# Antibody Fv variants against a YdaS family helix-turn-helix protein

Target, a YdaS family helix-turn-helix protein: MTLDDFLNSKSPKMSHAAFAELIDASQATVSRYLNGDRFPPPETIRKIVSATKGKVTADDLLVGFERAKKAKASESAA

Starting Fv, numbered sequentially along each chain: VH: QVQLVQSGAEVKETGESLNISCKVSGNSSTNFWVSWVRQMPGNGLEWMGRIHLGNGDTNYRPSFQGHVTISADKSTSTAYLQWRSLKASDTAMYYCARAKGGDSDSELLSRILRIWGQGTMVTVSS VL: EIVMTQSPLTLPVTPGAPASISCRSSQSLLDSNDFDYLDWYLQKPGQSPQLLIYLASIQASGVPDRFSGSGSGTDFTLKISRVEAEDVGVYYCMQSYSGIDFGQGTRLEIK

Predicted structure:
Amino acid sequence: MTLDDFLNSKSPKMSHAAFAELIDASQATVSRYLNGDRFPPPETIRKIVSATKGKVTADDLLVGFERAKKAKASESAA
Amino acid sequence: QVQLVQSGAEVKETGESLNISCKVSGNSSTNFWVSWVRQMPGNGLEWMGRIHLGNGDTNYRPSFQGHVTISADKSTSTAYLQWRSLKASDTAMYYCARAKGGDSDSELLSRILRIWGQGTMVTVSS
Amino acid sequence: EIVMTQSPLTLPVTPGAPASISCRSSQSLLDSNDFDYLDWYLQKPGQSPQLLIYLASIQASGVPDRFSGSGSGTDFTLKISRVEAEDVGVYYCMQSYSGIDFGQGTRLEIK
Repeated sequence: MTLDDFLNSKSPKMSHAAFAELIDASQATVSRYLNGDRFPPPETIRKIVSATKGKVTADDLLVGFERAKKAKASESAA
Repeated sequence: QVQLVQSGAEVKETGESLNISCKVSGNSSTNFWVSWVRQMPGNGLEWMGRIHLGNGDTNYRPSFQGHVTISADKSTSTAYLQWRSLKASDTAMYYCARAKGGDSDSELLSRILRIWGQGTMVTVSS
Repeated sequence: EIVMTQSPLTLPVTPGAPASISCRSSQSLLDSNDFDYLDWYLQKPGQSPQLLIYLASIQASGVPDRFSGSGSGTDFTLKISRVEAEDVGVYYCMQSYSGIDFGQGTRLEIK
């Protein structure tokens, strides 16, 4: 599942700040990953996979990043 | 940087009272928990209870309820472990440990003992 | 209270070899959000305990990568991929699903 799907799967929804703590990152950094502003480096990908028990894979992160970049590119073309 | 500094070693006799302290420095707020953990000589770790520094809420292990009192002074960011009447079986090392307080996720992360004090050795002779 | 059972209680290891410590709980530590409330602590000789792993598998900040945690529900494992001399001490699992309970500890020794 994507990282956004993982956070939304929790009841209540897991905040960016709470997830940031699980991967030893800032809340702003997690928001940048989800918005397509930054792709996580390899060591952070390992932490994300571990913190989600493999439910969010490296491929899921690539899909989410490409999706978010496409959304921003569409807005710019307008 | 968060640090926990405990009061010094104590040598006491049975029946005496005792108050040991754990001062938390470097925390940006009082939204955090302090746990007390006992380690009897040659034995493992035993959680005694905790206090939320900001609001004073306490949780005790049932076996310690009524035997010790956990309190805090919010203005000095200090937690206390208190005995009214010490027993020889109270001889142990006592650690404090800090866990984050939370908001919507408080139960998930609020019981993780991230930062520990140096310990306070309490010796009670009969 | 949840009974936490560790095995082995003493673990002699040759330097550089892997090590594995088991922890079992008397009831499930898994919540409705699929988080396991199981932490691992190390107490080195003469030192305070230190957090190694939390929520079964998340490595605490500053902990070497050779430490990893796995398992879910009632069965959990701490692994050290290559034991170093500085890893000597007593390892405790701890549940925080309902109250807080420690395991009895596993003493890791260099042989």

All structures and binding effects here are computed estimates that only experiments could confirm.

## Heavy-chain L53→P

Replacing heavy-chain L53 with proline is predicted to be beneficial. Neither residue makes a steady target contact from this CDR-H2 position. In CDR-H3, however, heavy-chain K100 gains a hydrogen bond to the backbone of target E21, and heavy-chain L109 now packs against target L22. Proline restricts the backbone and may help position neighboring loops indirectly. This variant becomes the reference.

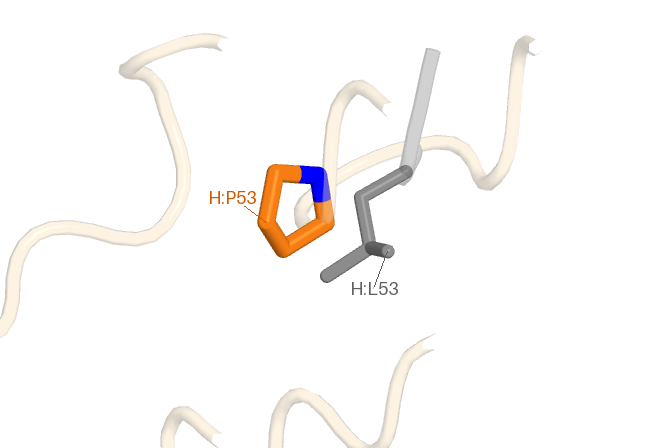
Heavy-chain L53→P, with the old side chain gray and the new one orange; target residues, blue in these close-ups, are too distant to appear. Throughout, dashed lines are the polar contacts of just the one model drawn; the text follows the consensus of the predictions, so the two can differ.

## Light-chain D36→E

Computed binding goes down sharply with light-chain D36→E. In CDR-L1, D36 forms a salt bridge with target K53, whereas E36 has no steady contact and the Fv adopts a different pose. Both residues are acidic, so the extra methylene probably misplaces the carboxylate. D36 stays.

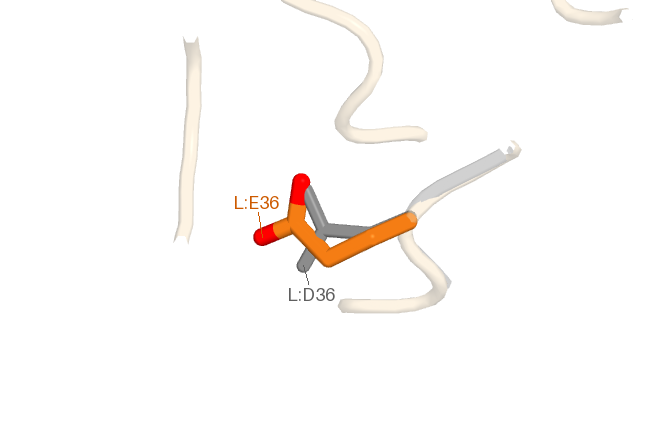
Light-chain D36→E, with the old binder laid onto the new pose and no target residue close enough to draw.

## Heavy-chain I112→G

The calculation strongly disfavors heavy-chain I112→G. This CDR-H3 position has no steady target contact before or after, so contacts do not explain the loss. Exchanging a branched hydrophobic residue for flexible glycine may remove internal support from the loop. The reference is unchanged.

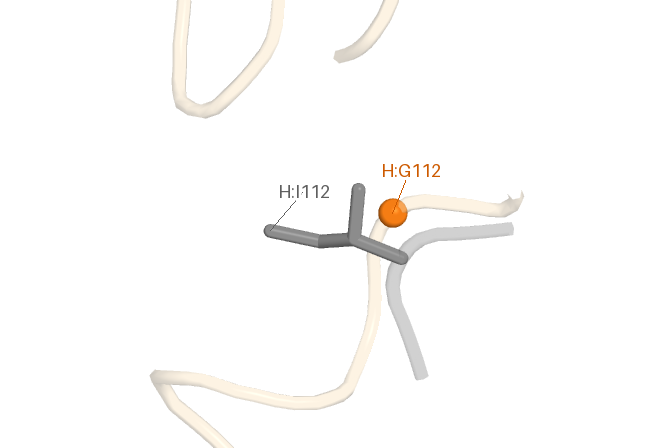
Heavy-chain I112→G, with no target residue close enough to draw.

## Light-chain S57→Q

Light-chain S57→Q is computed to be highly unfavorable. In the reference, this CDR-L2 serine hydrogen-bonds to the backbone of target S50. The variant has no reliable pose, so what glutamine does in its place cannot be determined here. The replacement is set aside.

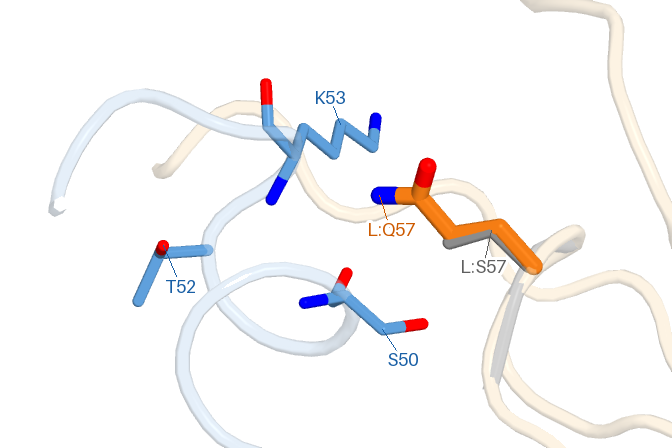
Light-chain S57→Q near target S50, T52 and K53, with the variant laid onto the earlier design's pose.

## Heavy-chain K100→P

Proline in place of heavy-chain K100 is predicted to be deleterious. The lysine hydrogen-bonds to the backbone of target E21 and forms a salt bridge with target D24, while proline makes no steady contact. With neither a positive charge nor a hydrogen-bond donor, proline is likely a poor match for this acidic patch. K100 is retained.

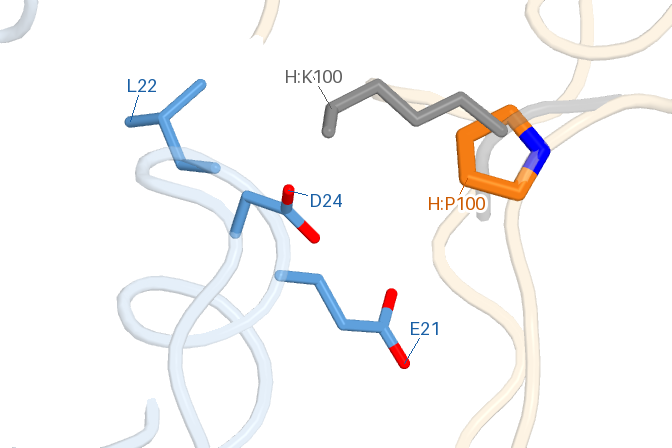
Heavy-chain K100→P beside target E21, L22 and D24.

## Heavy-chain N55→K

With heavy-chain N55→K, computed binding goes up. The replacement adds a positive charge to CDR-H2, but neither residue steadily touches the target, leaving the gain unexplained by contacts. The variant, carrying heavy-chain P53 and K55, becomes the reference.

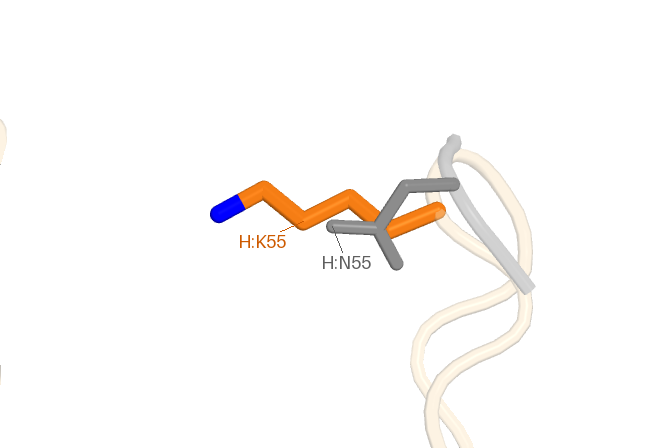
Heavy-chain N55→K, with no target residue close enough to draw.

## Heavy-chain D103→M and light-chain I58→S

Together, heavy-chain D103→M and light-chain I58→S are disfavored by the calculation. In CDR-H3, D103 packs against target E21 and hydrogen-bonds to it through its backbone, despite their like charges. M103 removes that charge conflict but holds no steady contact. In CDR-L2, I58 packs against target L22 and A51, whereas the smaller S58 only grazes target S50 and A51.

Heavy-chain K100 gains packing on target L22, but heavy-chain G102 loses its backbone hydrogen bond to target E21, and heavy-chain S104 no longer rests on target A17 and A18. Either replacement could account for the decline, and neither is kept.

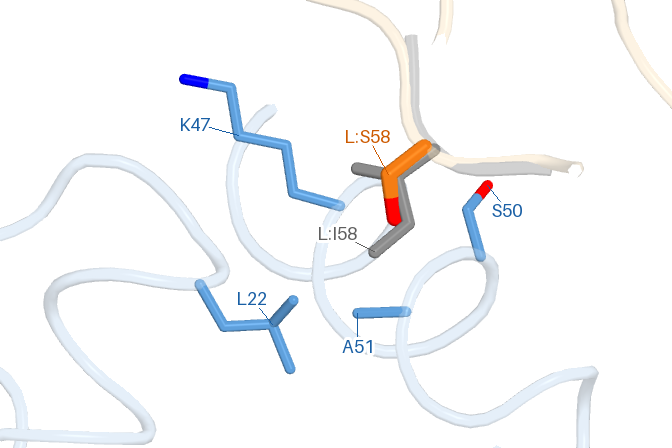
Light-chain I58→S beside target L22, K47, S50 and A51.

## Light-chain F35→H and Y54→G

The pair of light-chain replacements F35→H and Y54→G is predicted to be strongly deleterious. F35, in CDR-L1, packs against target F6, K10 and M14, a surface whose ring and aliphatic carbons suit a nonpolar aromatic. The more polar H35 only brushes target K10, M14 and K53. Framework Y54 hydrogen-bonds to the backbone of target L22, and glycine leaves no steady contact there.

Heavy-chain K100 also loses its bond to the target E21 backbone, and heavy-chain D103 no longer sits near the like charge of E21. Both aromatics plausibly matter, but their effects cannot be separated. The reference keeps them.

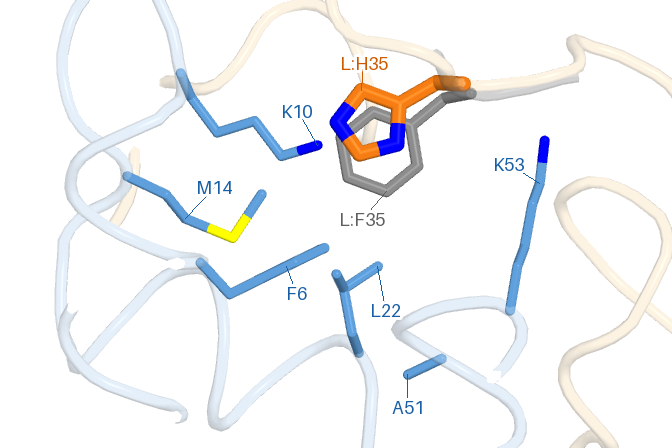
Light-chain F35→H among target F6, K10, M14, L22, A51 and K53.

## Light-chain S57→Q with heavy-chain K55 present

On the reference containing heavy-chain K55, light-chain S57→Q is again strongly disfavored. S57 still bonds to the backbone of target S50, and the glutamine variant again gives no dependable pose from which to read a cause. It is not adopted.

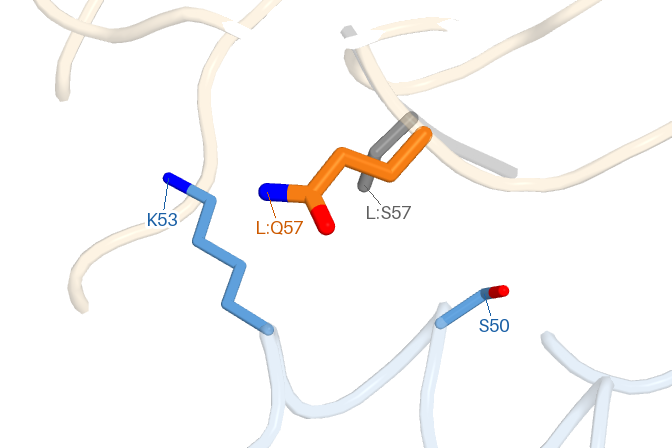
Light-chain S57→Q near target S50 and K53.

## Light-chain Y37→F

Computed binding drops steeply with light-chain Y37→F, which removes a hydroxyl from CDR-L1. Neither ring makes a steady target contact, but the heavy-chain contacts rearrange. Heavy-chain K100 gives up its salt bridge to target D24 and its bond to the target E21 backbone, instead packing against E21 and pairing with its charge. Heavy-chain R114 also packs on E21, while heavy-chain G102 loses its bond to that residue. The hydroxyl may help organize CDR-H3 from within the Fv. Y37 stays.

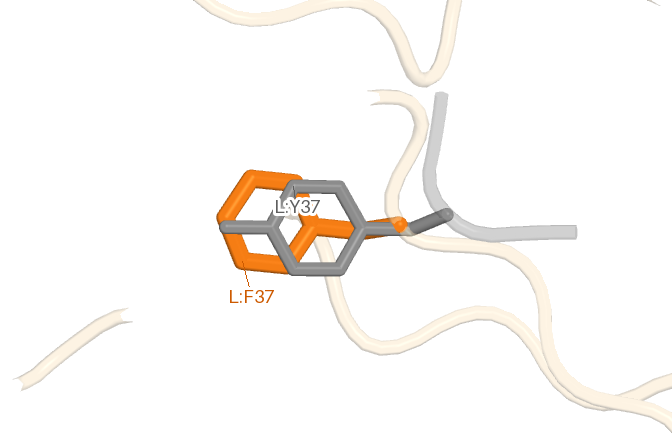
Light-chain Y37→F, with no target residue close enough to draw.

## Heavy-chain K100→P with heavy-chain K55 present

Against the current reference, heavy-chain K100→P is computed to be very unfavorable. The lysine's links to target D24 and the target E21 backbone again disappear. Heavy-chain G102 and D103 also lose their backbone hydrogen bonds to E21, outweighing any relief from D103 moving away from that like charge. Proline may distort the loop as well as remove its cation, and the replacement is dropped.

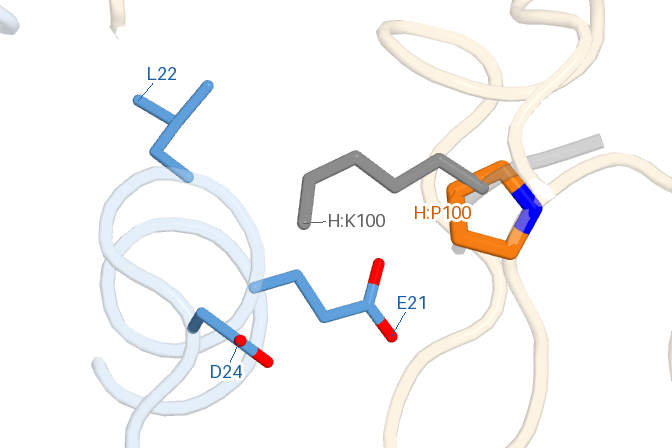
Heavy-chain K100→P beside target E21, L22 and D24.

## Heavy-chain S106→D

The replacement of heavy-chain S106 with aspartate is predicted to be deleterious. This CDR-H3 serine just grazes target A18, and D106 makes only glancing contact with target S15 and A18. The pose shifts, with the same rearrangement as in light-chain Y37→F: heavy-chain K100 trades target D24 for the E21 side chain, heavy-chain R114 packs on E21, and the bonds from K100 and heavy-chain G102 that involve backbone atoms are lost. Another negative charge may unsettle an already acidic loop facing a glutamate. S106 is retained.

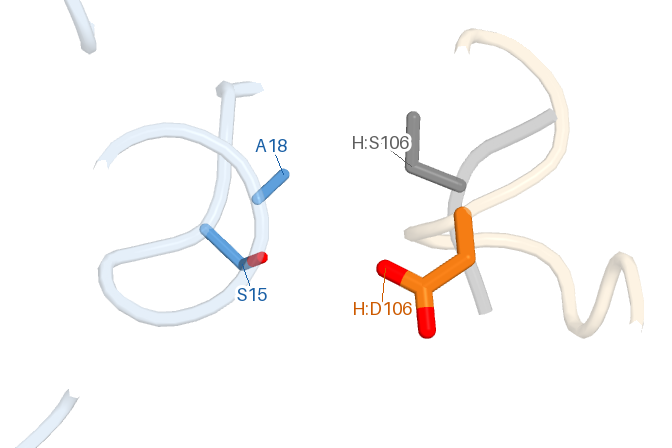
Heavy-chain S106→D near target S15 and A18.

## Heavy-chain G101→N

Heavy-chain G101→N lowers computed binding. Both residues touch target E21 only lightly. Heavy-chain D103 moves away from the like charge of E21, which ought to help, so contacts do not account for the result. This stretch of CDR-H3 may depend on the backbone freedom of glycine. The reference keeps G101.

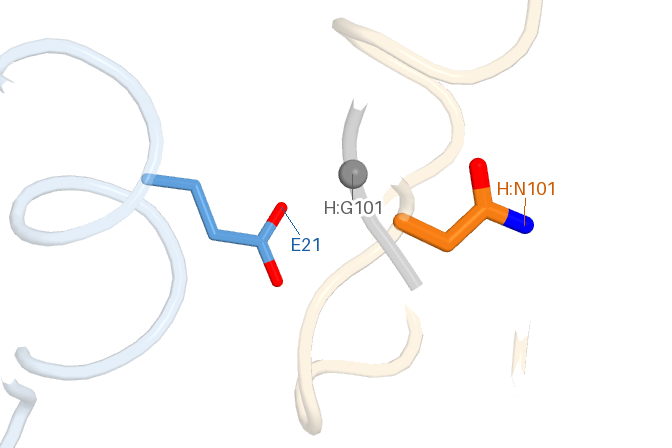
Heavy-chain G101→N beside target E21.

## Light-chain N33→D

Light-chain N33→D is heavily disfavored by the calculation. In CDR-L1, N33 packs against target K10, bonds to it through its own backbone, and hydrogen-bonds to the backbone of target S11. The variant yields no trustworthy pose. Aspartate is similar in shape but lacks the amide donor, which may matter more here than a charge complementary to K10. N33 stays.

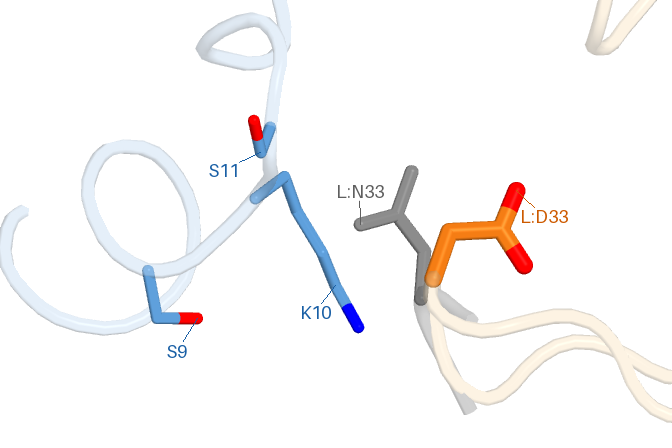
Light-chain N33→D near target S9, K10 and S11.

## Light-chain S57→Q and I58→N

Combining light-chain S57→Q with I58→N is computed to be favorable. Q57 preserves the serine's hydrogen bond to the backbone of target S50, adds one to S50 from its own backbone, and packs against target K53. N58 exchanges the isoleucine's packing on target L22 and A51 for hydrogen bonds to S50 and the A51 backbone. Light-chain D34 gains a salt bridge with target K53, while light-chain F35 loses contact with target F6 and light-chain S61 loses its bond to target D24.

Since S57→Q alone is strongly disfavored on the same reference, its effect appears to depend on its neighbor. The two amides may jointly suit the polar groups at this helix end, although I58→N alone is untested. Both are carried forward.

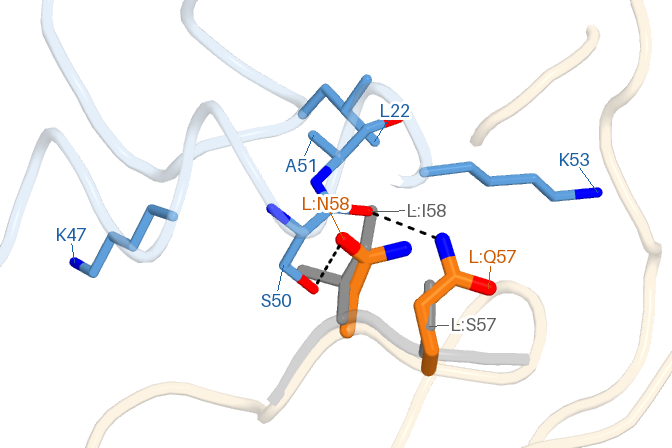
Light-chain S57→Q and I58→N beside target L22, K47, S50, A51 and K53.

## The resulting design

The best design carries heavy-chain L53→P and N55→K with light-chain S57→Q and I58→N. Its predicted binding is far better than that of the starting Fv, and its interface is modelled with confidence.

Final Fv: VH: QVQLVQSGAEVKETGESLNISCKVSGNSSTNFWVSWVRQMPGNGLEWMGRIHPGKGDTNYRPSFQGHVTISADKSTSTAYLQWRSLKASDTAMYYCARAKGGDSDSELLSRILRIWGQGTMVTVSS VL: EIVMTQSPLTLPVTPGAPASISCRSSQSLLDSNDFDYLDWYLQKPGQSPQLLIYLAQNQASGVPDRFSGSGSGTDFTLKISRVEAEDVGVYYCMQSYSGIDFGQGTRLEIK

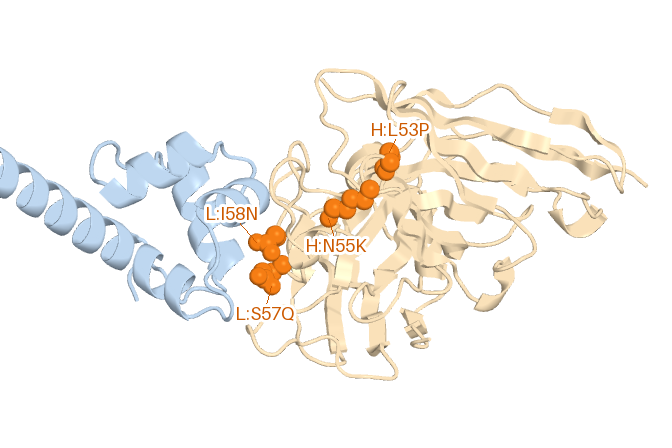
The final complex, with the target pale blue, the binder pale orange and side chains that differ from the start as orange spheres.

## What the predictions favor against this target

Around target E21, L22 and D24, the predictions favor a long cation at heavy-chain 100 that reaches both D24 and the E21 backbone. Heavy-chain G102, D103 and S104 hydrogen-bond to E21, heavy-chain L109 supplies hydrophobic packing on E21 and L22, and light-chain Y54 bonds to the L22 backbone.

Target K53 and K55 are matched by short acidic residues at light-chain 34 and 36. Target K10, S11 and M14 suit a neutral amide at light-chain 33 and a nonpolar aromatic at light-chain 35. At target S50 and A51, the favored arrangement is light-chain Q57 together with N58.

The calculations argue against Q57 on its own, a longer acid at light-chain 36, aspartate at light-chain 33 or heavy-chain 106, proline at heavy-chain 100, asparagine at heavy-chain 101, and removing both interface aromatics. Positions without steady target contacts also matter: the predictions favor keeping heavy-chain I112 and light-chain Y37, and adopting heavy-chain P53 and K55.